The target was the PrcB C-terminal domain-containing protein from Dethiobacter alkaliphilus.

Target sequence: MDWAESTKYQSGVFATTHAGQNVYLLAAGPCPSGGYRVTAKPAPQLPDTVEYKIEGPKTDEMVIQILTYPYELVLSTKPLQFVRLENNKRQAVEPQQKPPLPSR

Starting Fv, numbered sequentially along each chain: VH: EVQLVESGAEVVKPGASVKMSCKASGYTFTYSYMHWIKQTPGQGLEWIGAIDPFLGEPSYTQKFKVKATLTSDKSSSTAYMQLSSLTSEDSAVYFCARLPPLKPGGSDYWGQGTSVTVSS VL: DIVMTQSPASLTVSLGQRATISCRASKSLDLEGYTLLHWYQQRPGQPPKLLIYLASNLQSGVPARFNGSGSGTDFTLNIHPVEEEDAATYYCQHSVTSPYTFGSGTKLEIK

Backbone model:
Amino acid sequence: MDWAESTKYQSGVFATTHAGQNVYLLAAGPCPSGGYRVTAKPAPQLPDTVEYKIEGPKTDEMVIQILTYPYELVLSTKPLQFVRLENNKRQAVEPQQKPPLPSR
Amino acid sequence: EVQLVESGAEVVKPGASVKMSCKASGYTFTYSYMHWIKQTPGQGLEWIGAIDPFLGEPSYTQKFKVKATLTSDKSSSTAYMQLSSLTSEDSAVYFCARLPPLKPGGSDYWGQGTSVTVSS
Amino acid sequence: DIVMTQSPASLTVSLGQRATISCRASKSLDLEGYTLLHWYQQRPGQPPKLLIYLASNLQSGVPARFNGSGSGTDFTLNIHPVEEEDAATYYCQHSVTSPYTFGSGTKLEIK
């Protein structure tokens, strides 16, 4: 998806619409090596809310030490809210609307 | 220009702890790991560990896992190393060094070194 | 841990001649099209200075008389012609995985 690859460069939650669905990019932004991952799940006890986290490389993982831009995609027919789990603390993150760049 | 400026020399007694700093400037602090290296007089370079300043997560050589504690502060672009339960074997010069953020490579910038002397 | 073995431990070379320093890794340092081996120079009382990155690339400001070569597990640093200012200790280091170990060093003296 070209939109994801053009949008991944800053940390945050970014939103667009595609085929009648909300498309959300949960972007870590710049990370100092490979092996960083974004994972997401429904937030416990919060309706229409996604909880996500960013984790670094696993122990003994061989990675190239250069900037990477990991992300996760979430699709929904309903508008969603997002919280980032950081040190066991939920931090609200407001989605930014970011329309696709023109195709080439 | 990129600079790494380390805190000043320490003379301390056995059993004490010391916390040294490495202040980074001239680049975005969270874009690269900060490494720490020990050098005892007349000996080689010994890699201690590194901190990921983006998530604040450290890693260590097994030998230093109890001895050293690595932390960082994004708001001041400063990495810290604390050495605990000091003995004469901890007397050394301690360097911080970064990896380049935009291409894979070796440590292109080093601090000037922090001398630690453990003396009774 | 990847063990880095440097040889020789010390080396004395006449001004204008060639110095050759070897570094051997216990595992391949090739990862995703990169050879993750770097060379440093350390003069007495100074921090190490990066000379060569990715086995063979000269760091900015390093004279062309320094040359790195090798891949996999075997690497060489050559200095030719050797000049007075090259008296220093030289270290190799890998950046494949934690811990990012150094070689034991090679002290170069000029006679």

All structures and binding changes here were computed predictions, not measurements.

## Mutant 1

VH Y31P/P100D replaced Tyr31, which lay against target Pro30 and Leu67, and Pro100, which grazed target Gln65. The predicted effect on affinity was detrimental. VH Pro31 kept the tyrosine's contacts and added target Cys31 and Pro32, while VH Asp100 made no stable contact. Moving a rigid proline out of CDR-H3 and another into CDR-H1 may have strained the loops. The starting design was kept.

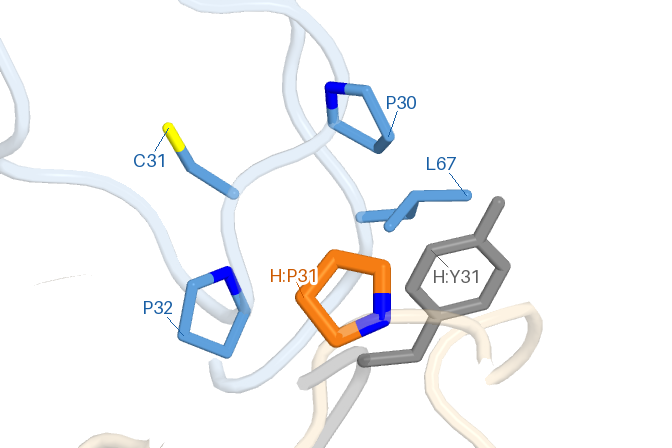
VH Y31P with target Pro30, Cys31, Pro32 and Leu67 (old side chain gray, new orange, target blue). Dashes in these pictures mark polar contacts in a single prediction; the description keeps to bonds found in a majority of the models.

## Mutant 2

VH S32D/VL L36K changed residues that only brushed target Pro32 and Ile64, respectively. With both in place, the binder was predicted to fall far short of the starting design. No reliable pose emerged. Both mutations put charges beside nonpolar side chains, where shedding water would probably be costly.

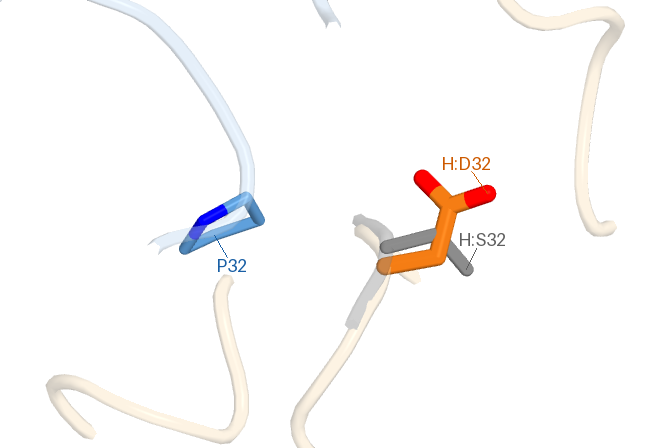
VH S32D, overlaid on the earlier pose, with target Pro32.

## Mutant 3

VL L31H/Y100H replaced Leu31, which rested on target Met62, Val63 and Ile64, and Tyr100, which packed against and hydrogen-bonded to target Gln65. The pair appeared binding-neutral in the model. VL His31 lost target Val63 but bonded to the Met62 backbone, while VL His100 nearly lost Gln65. Gain and loss may have cancelled, and the starting design stayed.

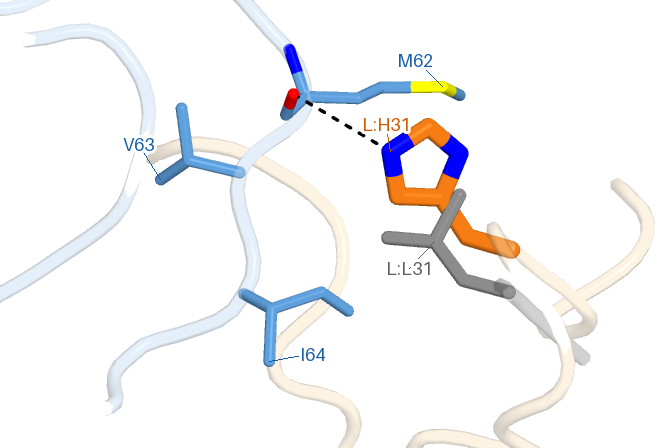
VL L31H with target Met62, Val63 and Ile64.

## Mutant 4

In VH Y33H/L99I, the original Tyr33 touched target Pro32 and hydrogen-bonded to target Ser33 and Tyr36, while Leu99 packed against target Gln65. The edited binder was expected to bind more strongly and became the best design so far. VH His33 kept target Pro32 and traded the old bonds for one to Gln65, which VH Ile99 only grazed. VH Pro101 gained contact with target Leu67. The smaller ring may have let the loops settle closer, although neither mutation was tested alone.

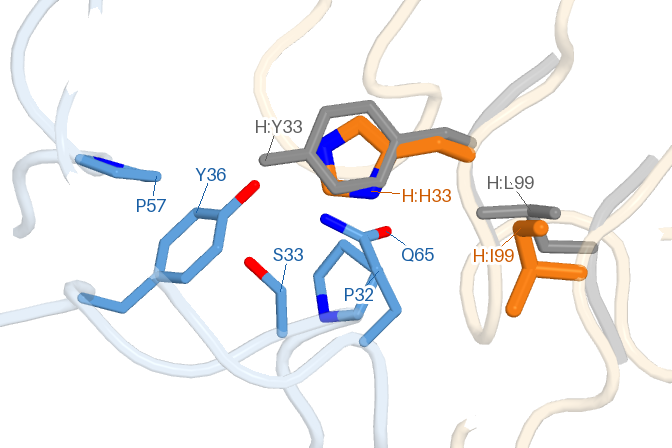
VH Y33H/L99I with target Pro32, Ser33, Tyr36, Pro57 and Gln65.

## Mutant 5

VH P104Q/VL T97S altered VH Pro104, which lay on target Ile64 and Ile66, and VL Thr97, which touched target Met62 and bonded to the Asp60 backbone. The modelled interface bound far worse than that of mutant 4. The complex could not be placed with confidence. Losing the proline ring and the threonine methyl plausibly removed nonpolar packing in two places.

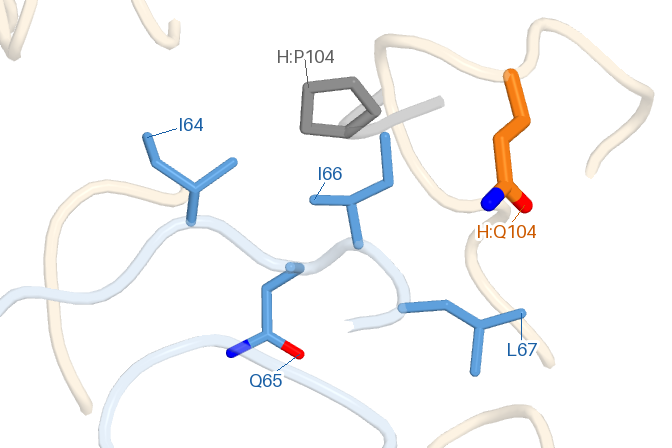
VH P104Q, overlaid on the earlier pose, with target Ile64, Gln65, Ile66 and Leu67.

## Mutant 6

VH D52E/L102Q changed Asp52, which hydrogen-bonded to and rested against target Tyr36, and Leu102, which skimmed target Ile66 and Leu67. The computed effect on affinity was unfavorable. VH Glu52 kept the bond without the packing, VH Gln102 stayed peripheral, and VH His33 lost its bond to target Gln65. The longer acid may have nudged its neighbors out of place.

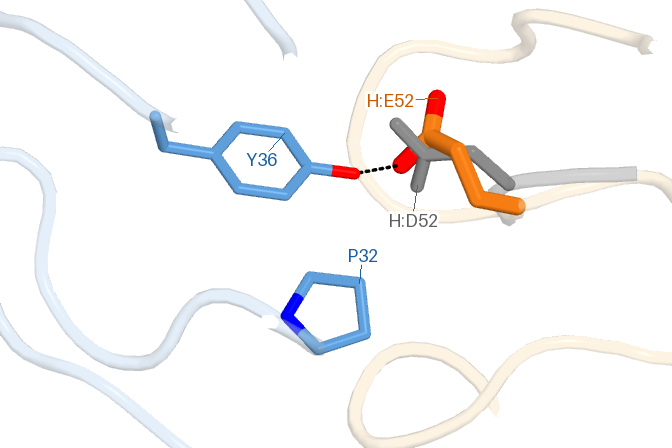
VH D52E with target Pro32 and Tyr36.

## Mutant 7

VH E57R/VL S98Y replaced residues that lightly touched target Gly56 and Asp60, respectively. This binder was predicted to outbind mutant 4 and took over as the best design so far. VH Arg57 hydrogen-bonded to the target Pro57 backbone, and VL Tyr98 to target Gln65. VH His35 also bonded to Gln65, while VH His33 switched from bonding to packing there. The new side chains probably reached partners the old ones could not, outweighing some packing lost by VH Asp52 and Leu55.

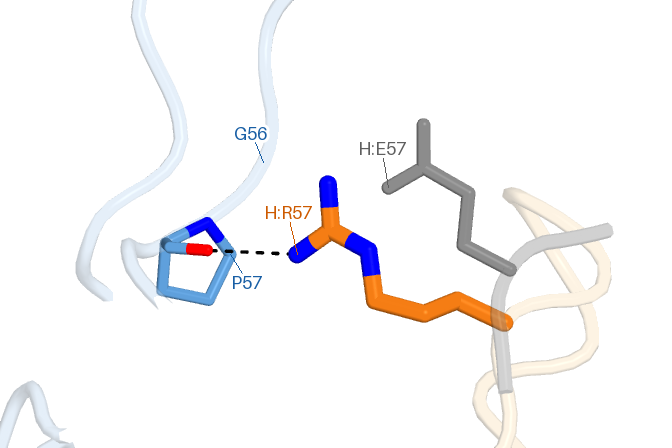
VH E57R with target Gly56 and Pro57.

## Mutant 8

VH D52Y/P101L replaced Asp52, the hydrogen-bond partner of target Tyr36, and Pro101, which packed against target Leu67 and formed a backbone-to-backbone bond with it. Together they appeared to strongly disfavor binding in the model, and mutant 7 was retained. No dependable pose was found. Tyrosine may have crowded the site, or leucine may have loosened the loop that presented the backbone bond.

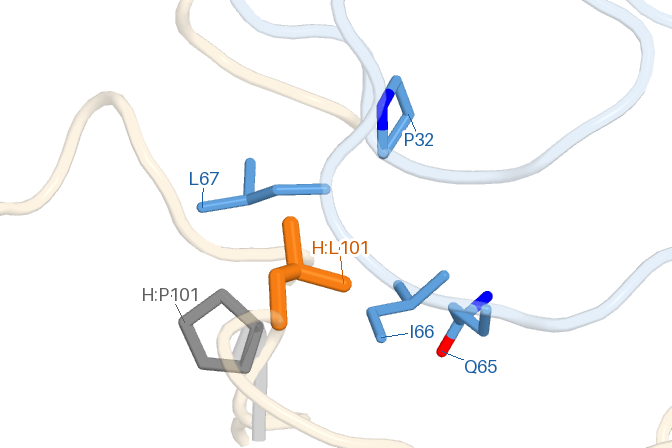
VH P101L with target Pro32, Gln65, Ile66 and Leu67.

## Mutant 9

VH H33D/R57K changed His33, which sat against target Pro32 and Gln65, and Arg57, which bonded to the target Pro57 backbone. The binder was expected to bind far less strongly. Its pose was uncertain, but exchanging a ring for a short, charged group may have left target Pro32 poorly covered.

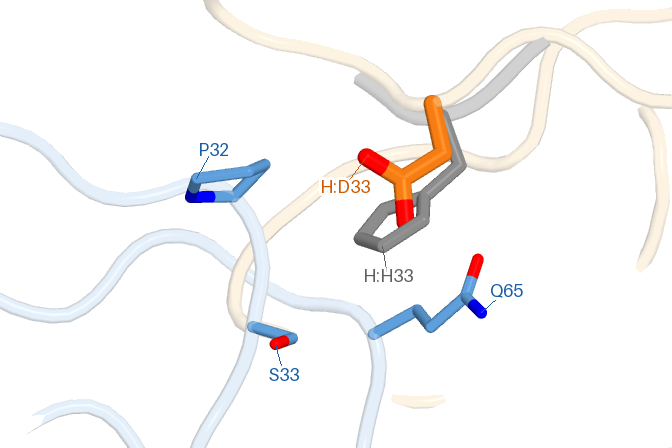
VH H33D, overlaid on the earlier pose, with target Pro32, Ser33 and Gln65.

## Mutant 10

VH H33Q/L102W replaced His33, in contact with target Pro32 and Gln65, and Leu102, at the fringe of target Ile66 and Leu67. The predicted interface bound much worse. VH Gln33 kept only target Pro32, and VH Trp102 settled on Leu67. The added bulk apparently did not make up for the lost Gln65 contact, or was itself a poor fit.

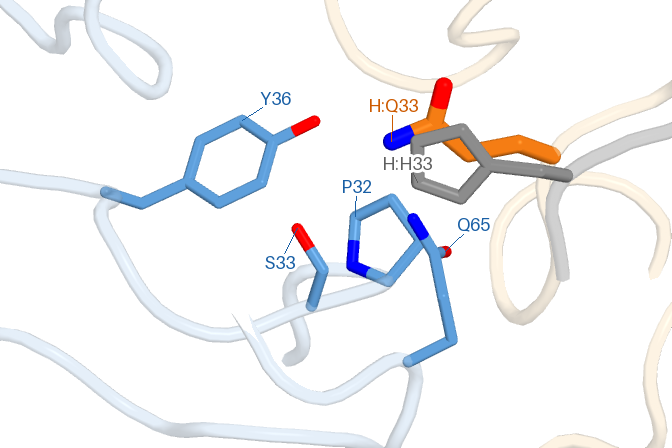
VH H33Q with target Pro32, Ser33, Tyr36 and Gln65.

## Mutant 11

VH R57L/VL Y100W exchanged two hydrogen-bond partners, VH Arg57 at the target Pro57 backbone and VL Tyr100 at target Gln65. The expected effect on affinity was detrimental. VH Leu57 only brushed target Gly56, and VL Trp100 packed against Gln65 without bonding. Extra packing by VH Asp52 and Leu55 seemingly could not repay the two lost bonds.

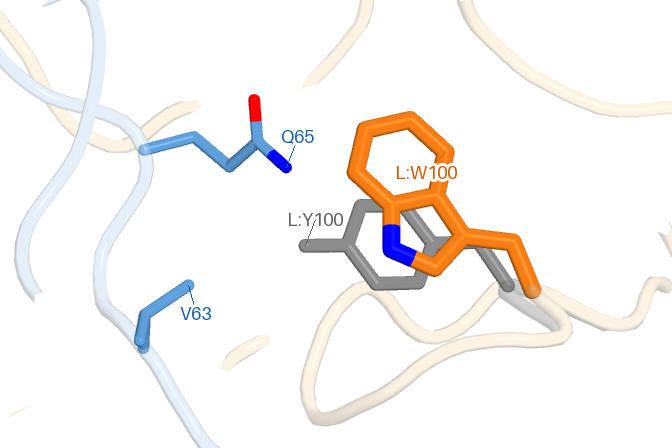
VL Y100W with target Val63 and Gln65.

## Mutant 12

VL L31R/Y34N changed Leu31, which covered target Met62 and Ile64, and Tyr34, which also covered Ile64. With these in place, the binder was predicted to badly underperform the best design so far. VL Arg31 kept only target Met62, VL Asn34 hardly reached Ile64, and VL Glu32 lost it. VH His33 and His35 also let go of target Gln65. Stripping the nonpolar cover from Ile64 probably unsettled the neighboring contacts.

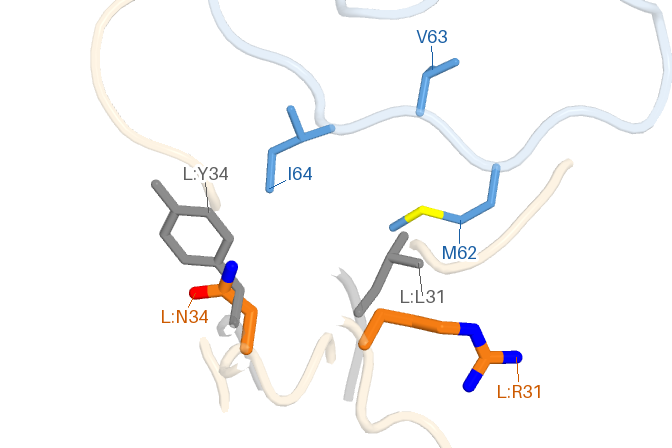
VL L31R/Y34N with target Met62, Val63 and Ile64.

## Mutant 13

VH Y31L/R57K replaced Tyr31, resting on target Pro30 and Leu67, and Arg57, bonded to the target Pro57 backbone. In the model, the pair weighed heavily against binding. Yet VH Leu31 and Lys57 kept those same interactions, so the contacts did not explain the drop.

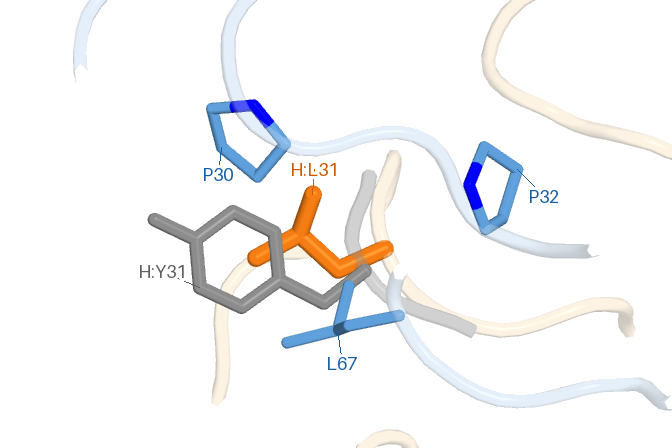
VH Y31L with target Pro30, Pro32 and Leu67.

## Mutant 14

VH Y31F/VL Y98L altered VH Tyr31, on target Pro30 and Leu67, and VL Tyr98, which hydrogen-bonded to target Gln65. This binder was predicted to bind much more weakly. VH Phe31 preserved the packing, but VL Leu98 merely grazed target Thr59. VH His35 lost its Gln65 bond, though VH His33 regained one. Disruption around Gln65 seemed the likelier cause, but the missing hydroxyl at VH 31 may also have mattered.

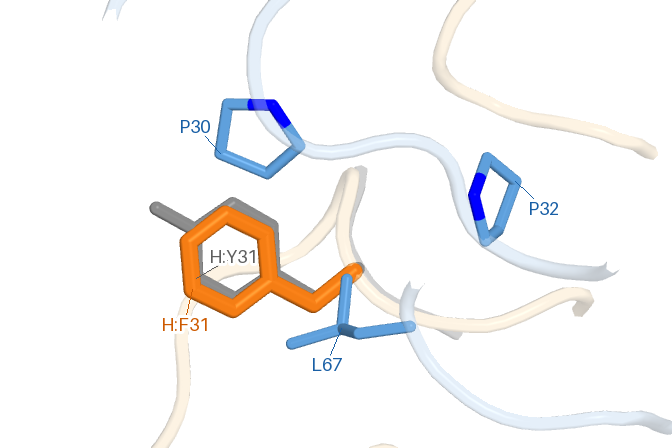
VH Y31F with target Pro30, Pro32 and Leu67.

## Mutant 15

VH H33Y/VL Y98S restored two starting residues in place of VH His33, which touched target Pro32 and Gln65, and VL Tyr98, which bonded to Gln65. The computed interface bound far worse than that of mutant 7. VH Tyr33 contacted target Pro32 and bonded to Ser33, while VL Ser98 skimmed target Thr59 and Asp60. Neither reached Gln65, suggesting that it was the more valuable partner.

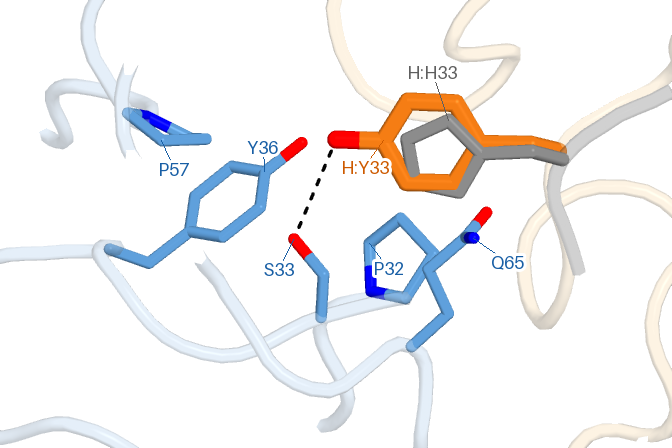
VH H33Y with target Pro32, Ser33, Tyr36, Pro57 and Gln65.

## Mutant 16

VH R57L/VL Y100K replaced VH Arg57, bonded to the target Pro57 backbone, and VL Tyr100, which both packed against and bonded to target Gln65. The predicted effect on affinity was severely detrimental. VH Leu57 made no lasting contact. VL Lys100 kept the bond without the packing, and VH His33 and His35 lost Gln65. Mutant 11 differed only in having tryptophan at VL 100 and lost less, suggesting that a ring there mattered more than a hydrogen bond.

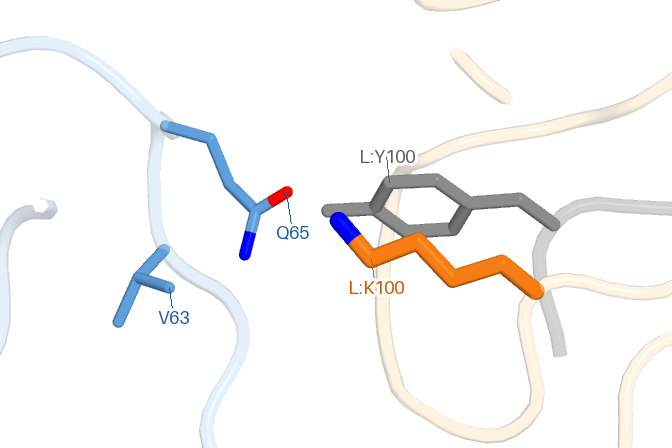
VL Y100K with target Val63 and Gln65.

## Mutant 17

VH R57Y/L102F put aromatic rings in place of Arg57, bonded to the target Pro57 backbone, and Leu102, lightly touching target Ile66 and Leu67. The binder was modelled as falling well behind the best design so far. No trustworthy pose was obtained. Tyrosine may have lacked arginine's flexible reach, or phenylalanine may have crowded CDR-H3.

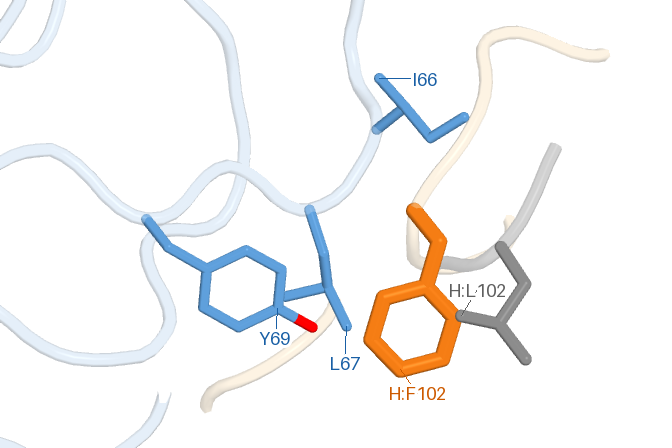
VH L102F, overlaid on the earlier pose, with target Ile66, Leu67 and Tyr69.

## Mutant 18

VH P104L/VL L31F changed VH Pro104, on target Ile64 and Ile66, and VL Leu31, on target Met62 and Ile64. The combination was predicted to sharply disfavor binding. The pose was unresolved. Both replacements were nonpolar, so shape or loop rigidity probably mattered here as well as hydrophobicity.

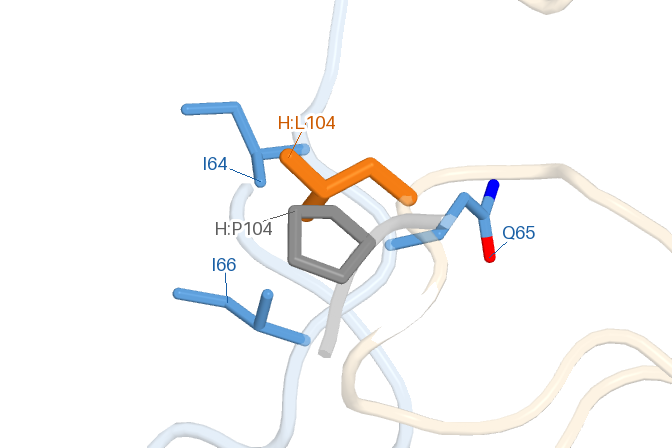
VH P104L with target Ile64, Gln65 and Ile66.

## Final design

Mutant 7 was the best overall, carrying VH Y33H/E57R/L99I and VL S98Y. It was predicted to bind far better than the starting design, with moderate confidence in the interface.

Final sequence: VH: EVQLVESGAEVVKPGASVKMSCKASGYTFTYSHMHWIKQTPGQGLEWIGAIDPFLGRPSYTQKFKVKATLTSDKSSSTAYMQLSSLTSEDSAVYFCARIPPLKPGGSDYWGQGTSVTVSS VL: DIVMTQSPASLTVSLGQRATISCRASKSLDLEGYTLLHWYQQRPGQPPKLLIYLASNLQSGVPARFNGSGSGTDFTLNIHPVEEEDAATYYCQHSVTYPYTFGSGTKLEIK

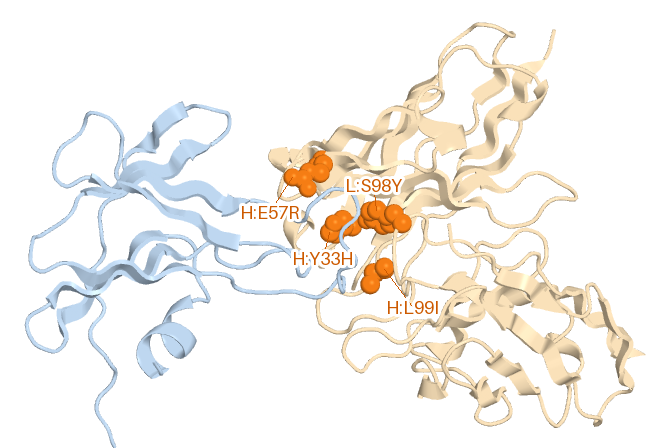
The final complex, with the target pale blue, the binder pale orange and the mutated side chains as orange spheres.

## What the target wanted

The predictions favored surrounding target Gln65 with polar rings: histidines at VH 33 and 35, and tyrosines at VL 98 and 100. The hydrophobic target stretch on either side suited close packing, with VL Leu31 and Tyr34 over Ile64, VH Pro104 on Ile64 and Ile66, and VH Pro101 and Tyr31 on Leu67. Histidine at VL 31 seemed tolerable. Target Tyr36 was met by a short acid at VH 52 and by nonpolar VH Phe54 and Leu55, both untested, while the target Pro57 backbone suited the long donor VH Arg57.

The predictions disfavored charges near target Pro32 and Ile64, replacing the CDR-H3 prolines, large aromatics at VH 102, and giving up rings around target Gln65. Because mutations always came in pairs, most of these single-position preferences remained inferences.